User: The target is a bacterial DUF4198 domain-containing protein.

Target sequence: MKARLLAALLGAFVAASAHAHHSFAMFDSENQIRLVGKVVEYTWQNPHVYIELEARDPRDPKGKPQYWSIECANPGILNRLGWKFNMIKKNDQITIVVAPLRTKEPGALLKQIKLPDGRVFGNGGPAGPPNISIEDGKKLTGAKL

Starting minibinder: DIEAEIEGMSPAMRRAMRRLANAETPEQLERLAAAASPADLSPEEREEFMRRFRERMERKLAQ

Co-folded model of the target and the binder:
Amino acid sequence: MKARLLAALLGAFVAASAHAHHSFAMFDSENQIRLVGKVVEYTWQNPHVYIELEARDPRDPKGKPQYWSIECANPGILNRLGWKFNMIKKNDQITIVVAPLRTKEPGALLKQIKLPDGRVFGNGGPAGPPNISIEDGKKLTGAKL
Amino acid sequence: DIEAEIEGMSPAMRRAMRRLANAETPEQLERLAAAASPADLSPEEREEFMRRFRERMERKLAQ
Repeated sequence: MKARLLAALLGAFVAASAHAHHSFAMFDSENQIRLVGKVVEYTWQNPHVYIELEARDPRDPKGKPQYWSIECANPGILNRLGWKFNMIKKNDQITIVVAPLRTKEPGALLKQIKLPDGRVFGNGGPAGPPNISIEDGKKLTGAKL
Repeated sequence: DIEAEIEGMSPAMRRAMRRLANAETPEQLERLAAAASPADLSPEEREEFMRRFRERMERKLAQ
């Protein structure tokens, strides 16, 4: 009894410590998804910019919209890609291509964003390119990257 | 309304609280606990998050 309980607690503690693996390996870059939703919050700060999005999971079409935490690169990388600290506002309707968490929790790494005015931006080198079209969600060929 | 409840919190805490609000079942809460906590929570914020997490888990287990 006590040894099994201790092992279960240690297992949970080790799992919690795995947060150091929130690197790109946590995200499923092979099975990207397209989210369409409403911006709840846009946070411009180090070490990551975040977009909080209310959107339906396209992999669960009967599910309710959920809050998504979308991880972006740091402000410096994004500035070099043309992002501005104020270019996204609460209640903006946006379309994004993301690599979702392998755990299936509503969190993802940004690949590409389309703003309400139609401008499209990337997230930067370490994130890797999109492998689906932001326009219709169809898989991209390698030649279009 | 979760947005009104969390309005005074830091951005990192608001993100954590929104994930907590998504969880509808004890199983979803367990998966959330197994995922890493945001590294950008202060010790006080982590304590508060864990308190709210336990409260939600207790309510879900009582249903």

Advisor: All structures and outcomes here come from computed predictions of the interface, not from measurements.

User: Binder E3, in helix 1, grazes target V40 and Y67. Which way does affinity move with E3->Y?

Advisor: Downward, by prediction. The candidate has no reliable pose, so contacts cannot explain the drop.

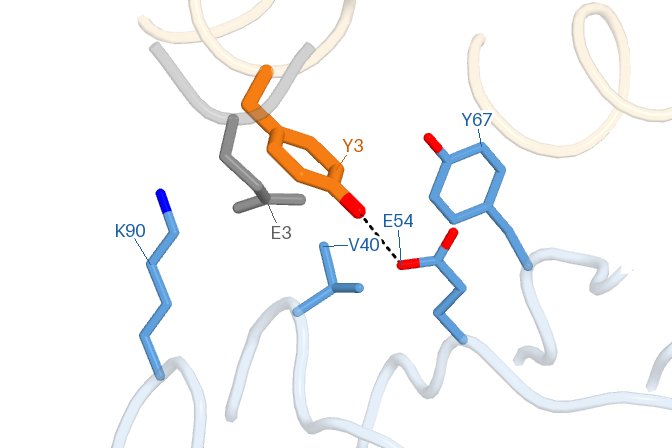
E3->Y, with the old side chain gray, the new one orange, and target V40, E54, Y67 and K90 blue. Throughout, dashed lines are the polar contacts of just the one model drawn; some don't hold up in repeat predictions, and the text doesn't count them.

User: Binder S37, in a loop, has no lasting target contact. Would S37->N bind more weakly than the parent, or more strongly?

Advisor: More strongly, the prediction says, and it becomes the parent. N37 makes no steady contact either, but the binder shifts and its L32 settles against target E105 and P106, suggesting an indirect benefit.

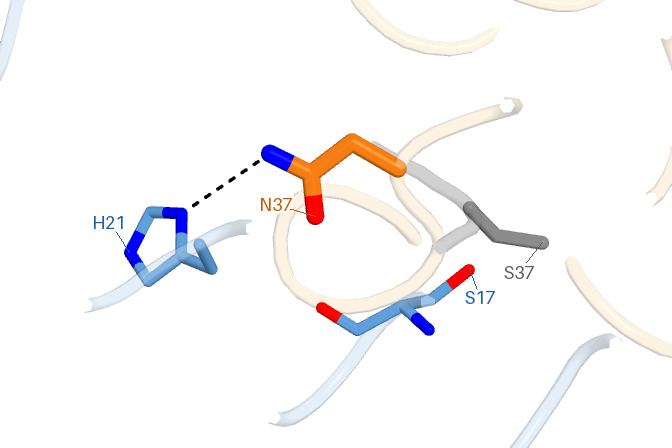
S37->N near target S17 and H21.

User: Binder loop residue A36 brushes target F13. Is A36->S a gain or a loss?

Advisor: A predicted loss. Serine finds no stable partner, and binder L32 leaves target E105 and P106. A more polar residue may unsettle the loop supporting that packing.

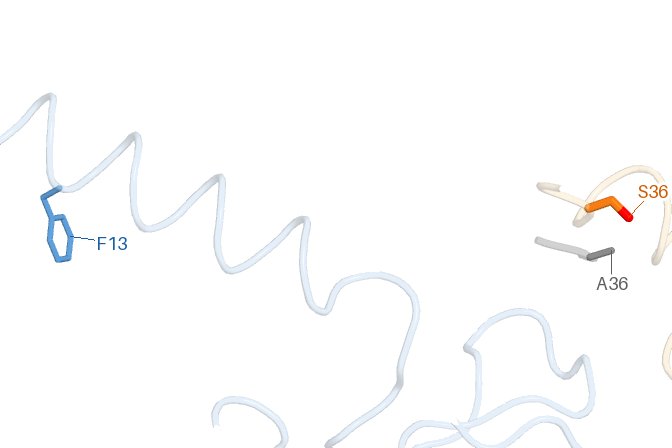
A36->S near target F13.

User: Binder R15, in helix 2, rests against target Y50 and E52. Is it true that R15->K binds more poorly?

Advisor: Yes, far more poorly in the prediction. Lysine only grazes target S69. Binder E3 gains a salt bridge to target K90, but binder P11 and R18 lose target T43 and E52, respectively. Charge alone apparently cannot replace arginine's broad, flat guanidinium group.

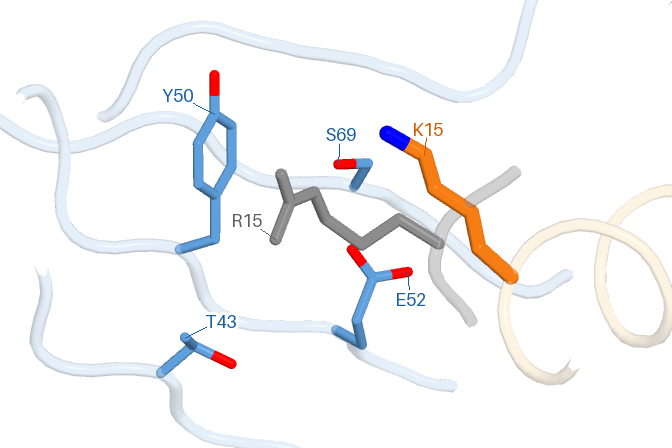
R15->K with target T43, Y50, E52 and S69.

User: Binder R19, also in helix 2, lies against target S69. Does R19->Q weaken binding?

Advisor: Yes, weaker binding is expected. Glutamine hydrogen-bonds to the target backbone at Y67 and P106, but the pose moves. Binder R31 gains packing against target E105, while binder L32 loses its packing and binder E24 its salt bridge to target K64. Those losses probably outweigh the gains.

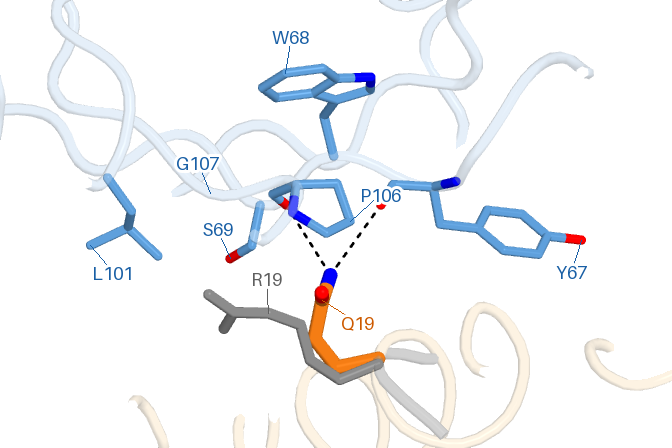
R19->Q with target Y67, S69, P106 and neighbors.

User: Binder R31, in helix 3, lightly touches target E105. Does R31->Y make a better or a worse binder?

Advisor: A much worse one, as modelled. No dependable pose emerges, though removing a positive charge beside a glutamate is a plausible cause.

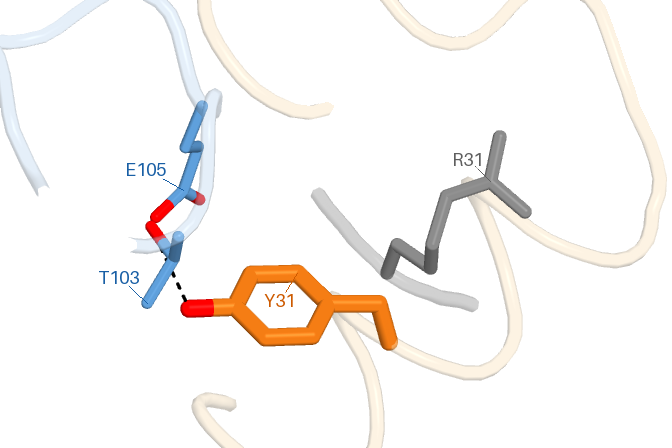
R31->Y beside target T103 and E105.

User: Binder R18, in helix 2, presses on target V40, E52 and Y67 and forms salt bridges with E41 and E52. Where does R18->Y take affinity?

Advisor: Sharply downward, by prediction. Tyrosine keeps the packing partners but cannot form the salt bridges, and binder R15 loses target E52. Despite new contacts elsewhere, this acidic patch seems to need the positive charge.

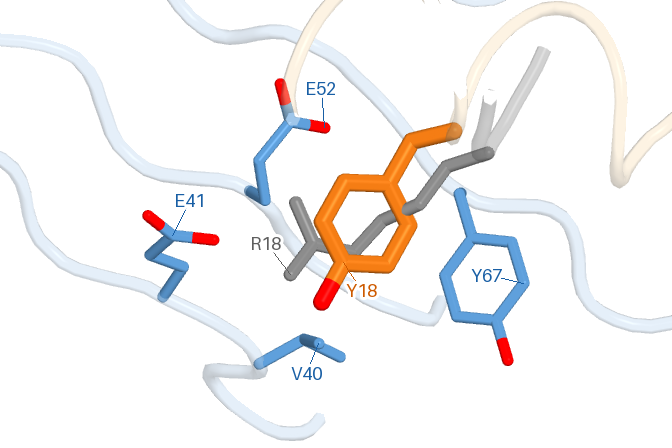
R18->Y among target V40, E41, E52 and Y67.

User: Would R19->F, replacing the binder arginine against target S69, bind more weakly or more strongly?

Advisor: Much more strongly, as computed, and this candidate becomes the parent. Phenylalanine keeps target S69 and adds P106 and G107, although binder R18 loses its salt bridge to target E52. An aromatic ring probably suits this proline and glycine surface better than a flexible polar side chain.

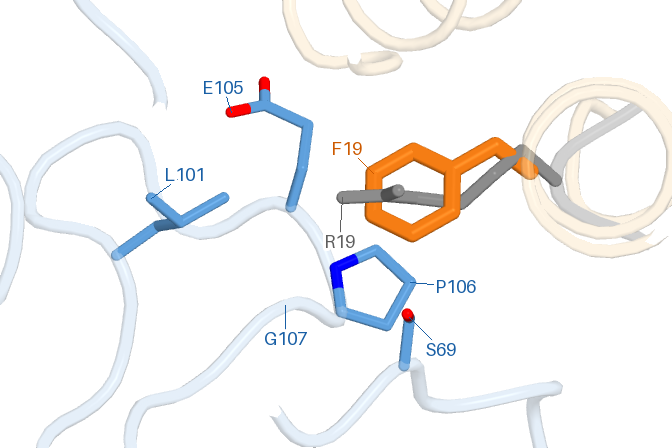
R19->F with target S69, L101, E105, P106 and G107.

User: In this parent, binder R15 still meets target Y50 and E52. Is R15->K a gain or a loss here?

Advisor: A large predicted loss. Lysine sits against target E52 and S69 but misses Y50, the pose shifts, and binder F19 loses target G107. Both lysine candidates give up Y50, suggesting that arginine's fit against that ring matters.

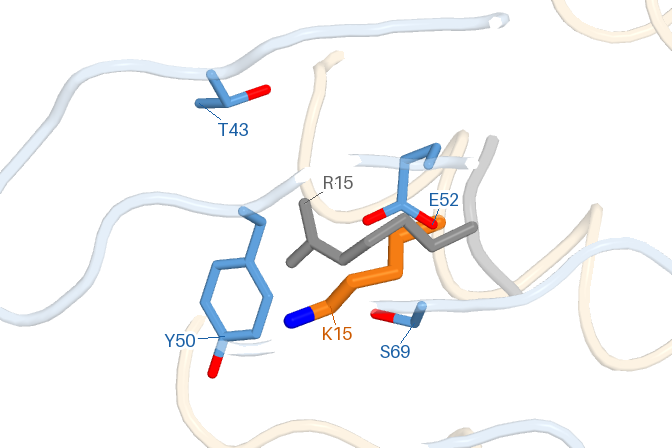
R15->K near target T43, Y50, E52 and S69.

User: Binder L20, in helix 2, has no regular target partner. Is it true that L20->M binds more poorly?

Advisor: No, predicted binding is comparable, and the parent stays. Methionine also makes no lasting contact, which may explain the tolerance. Binder R18 regains its bridge to target E52 and binder F19 reaches target E105, without evident benefit.

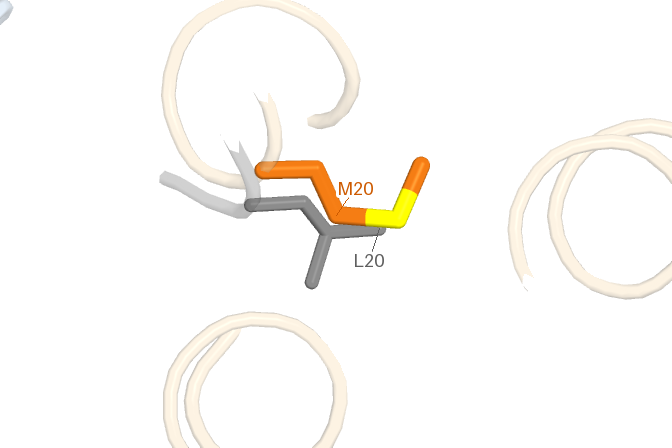
L20->M, with no target residue close enough to draw.

User: Binder loop residue P38 sits against target A18. Does P38->L weaken binding?

Advisor: No, it strengthens predicted binding and is carried forward. Leucine has no steady target contact, but binder N37 now hydrogen-bonds to target Y50, and binder R18 bridges to target E52 again. Binder F19 trades target S69 and G107 for E105. Removing proline's backbone constraint may let the loop settle more favorably.

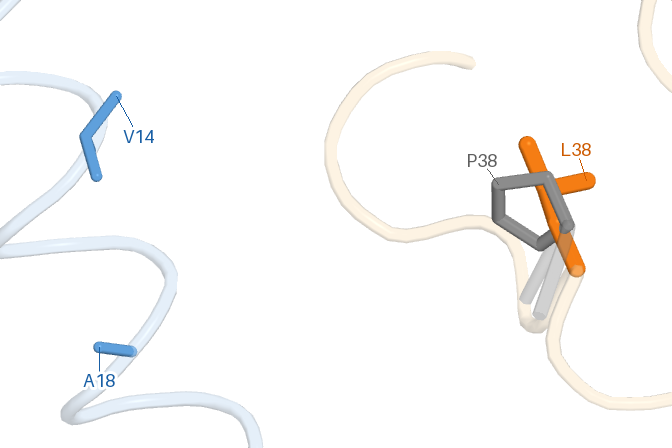
P38->L near target V14 and A18.

User: With binder N37 hydrogen-bonded to target Y50, does N37->Q make a better or a worse binder?

Advisor: A worse one, by prediction. The hydrogen bond disappears and the pose changes, adding some helix 2 packing but breaking binder R18's bridge to target E52. Glutamine's extra methylene probably puts the amide out of position.

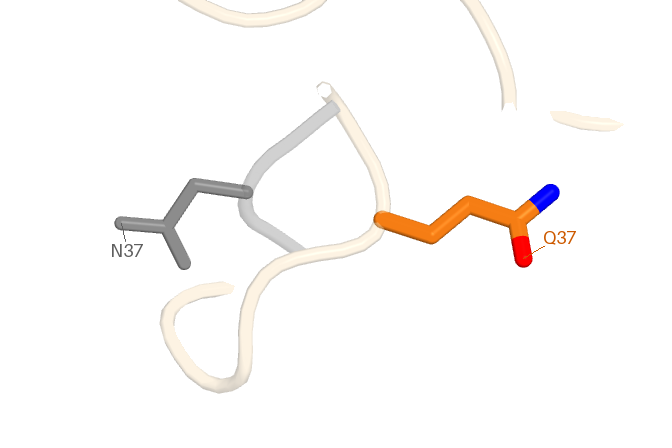
N37->Q, with the old binder laid onto the new pose and no target residue within drawing range.

User: Binder loop residue D40 skims target P47 and Y50. Which way does affinity move with D40->L?

Advisor: Predicted affinity stays about level, so the substitution is not kept. Leucine rests on target P47, and binder F19 regains target S69 and G107, but binder R18 loses target E52. These changes may cancel.

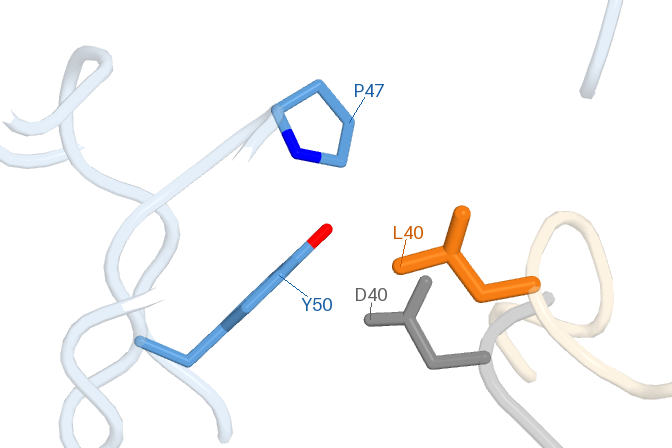
D40->L beside target P47 and Y50.

User: Binder R14, in helix 2, forms a salt bridge with target E41. Would R14->I bind more weakly or more strongly?

Advisor: More weakly, as modelled. Isoleucine merely brushes target E52. Binder R18 also loses its bridge to E41, and binder I2 and P11 lose their packing. A nonpolar side chain probably leaves that carboxylate short of partners.

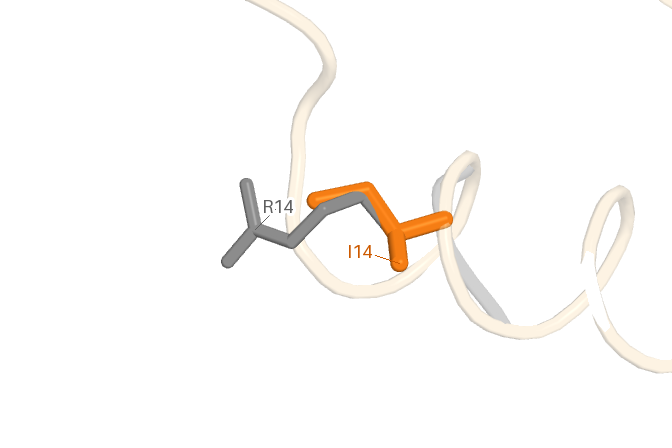
R14->I, with the old binder overlaid on the new pose and no target residue near enough to show.

User: Is R15->A, at the binder position against target Y50 and E52, a gain or a loss?

Advisor: A large computed loss. There is no trustworthy pose to inspect, but alanine is presumably too short to reach either partner.

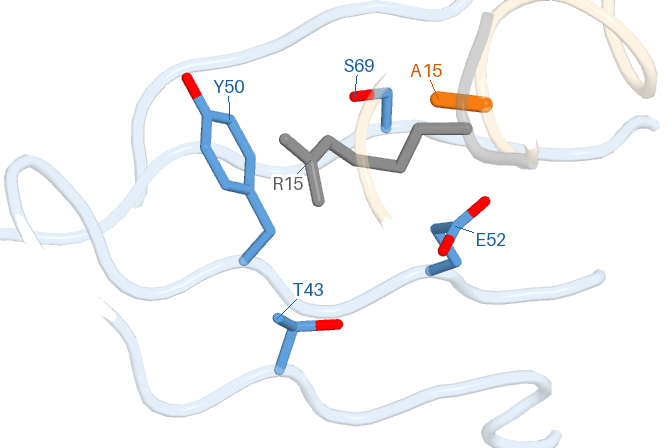
R15->A laid onto the parent's pose, with target T43, Y50, E52 and S69.

User: Binder R31 now lies against target E105 and forms a salt bridge with it. Is it true that R31->M binds more poorly?

Advisor: Yes, predicted binding is far poorer. Methionine hardly reaches E105, and binder R18 loses its bridge to target E52. Together with the tyrosine result, this suggests that the position needs its charge.

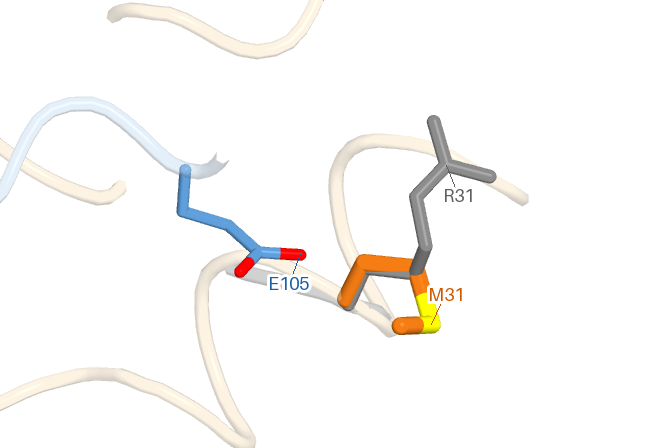
R31->M by target E105, with the old binder laid onto the new pose.

User: Does R14->H, replacing the binder arginine paired with target E41, weaken binding?

Advisor: No, expected binding is about unchanged, and the parent stays. Histidine nestles against E41 and hydrogen-bonds to it. Binder F19 gains packing, while binder R18 loses its bridge to target E52. Unlike isoleucine, a polar partner for E41 appears sufficient.

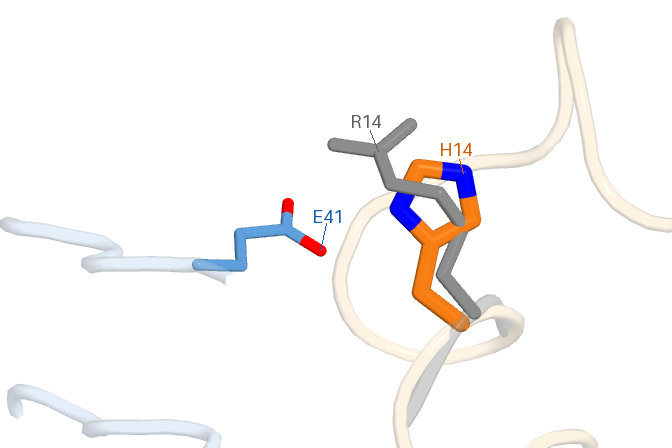
R14->H by target E41, with the old binder laid onto the new pose.

User: Does N37->D, changing the binder's hydrogen-bond partner for target Y50, make a better or a worse binder?

Advisor: Neither, by prediction, so N37 remains. Aspartate preserves the bond and touches target H22, but its negative charge lies near target E71. That repulsion may offset the added contact.

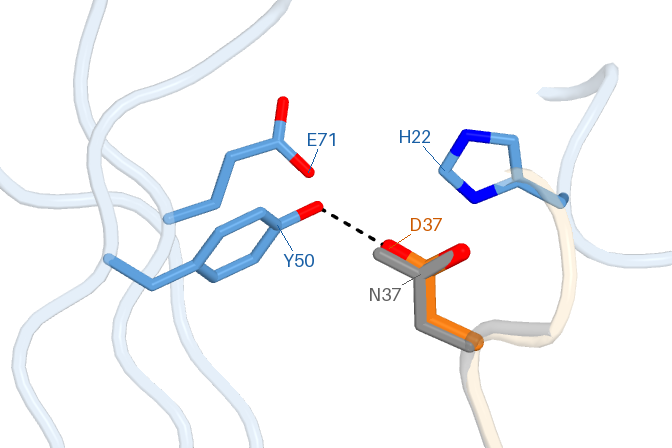
N37->D with target H22, Y50 and E71, the old binder laid onto the new pose.

User: Which design comes out best overall?

Advisor: The one carrying S37->N, R19->F and P38->L. It is predicted to bind far better than the start, with a confidently modelled interface.

Final sequence: DIEAEIEGMSPAMRRAMRFLANAETPEQLERLAAAANLADLSPEEREEFMRRFRERMERKLAQ

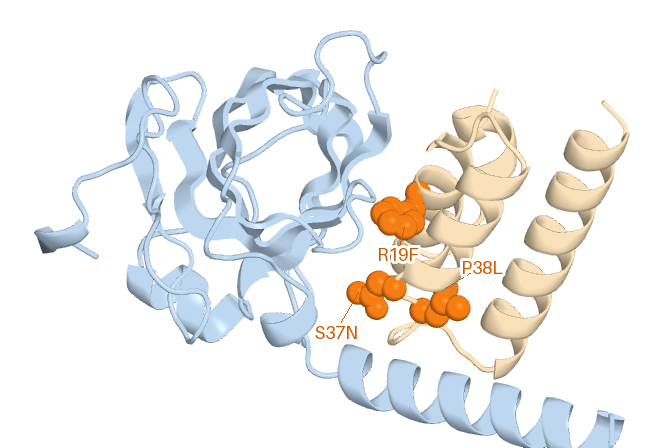
The final complex, with the target pale blue, the binder pale orange and side chains that differ from the start as orange spheres.

User: What does this target want from a binder?

Advisor: The predictions favor a helix 2 that presents arginine at 15 against target Y50 and E52, and arginine at 18 against target V40, E41, E52 and Y67. Binder position 14 suits a polar partner for target E41, either arginine or histidine, and position 19 does best with an aromatic ring against target P106.

In helix 3, they favor binder R31 paired with target E105, with binder L32 packed alongside. In the following binder loop, they favor alanine at 36, a short hydrogen-bonding side chain at 37 for target Y50, and leucine over proline at 38.

They argue against lysine or alanine at binder position 15, uncharged replacements at 18 or 31, isoleucine at 14, glutamine at 19 or 37, serine at 36 and tyrosine at 3.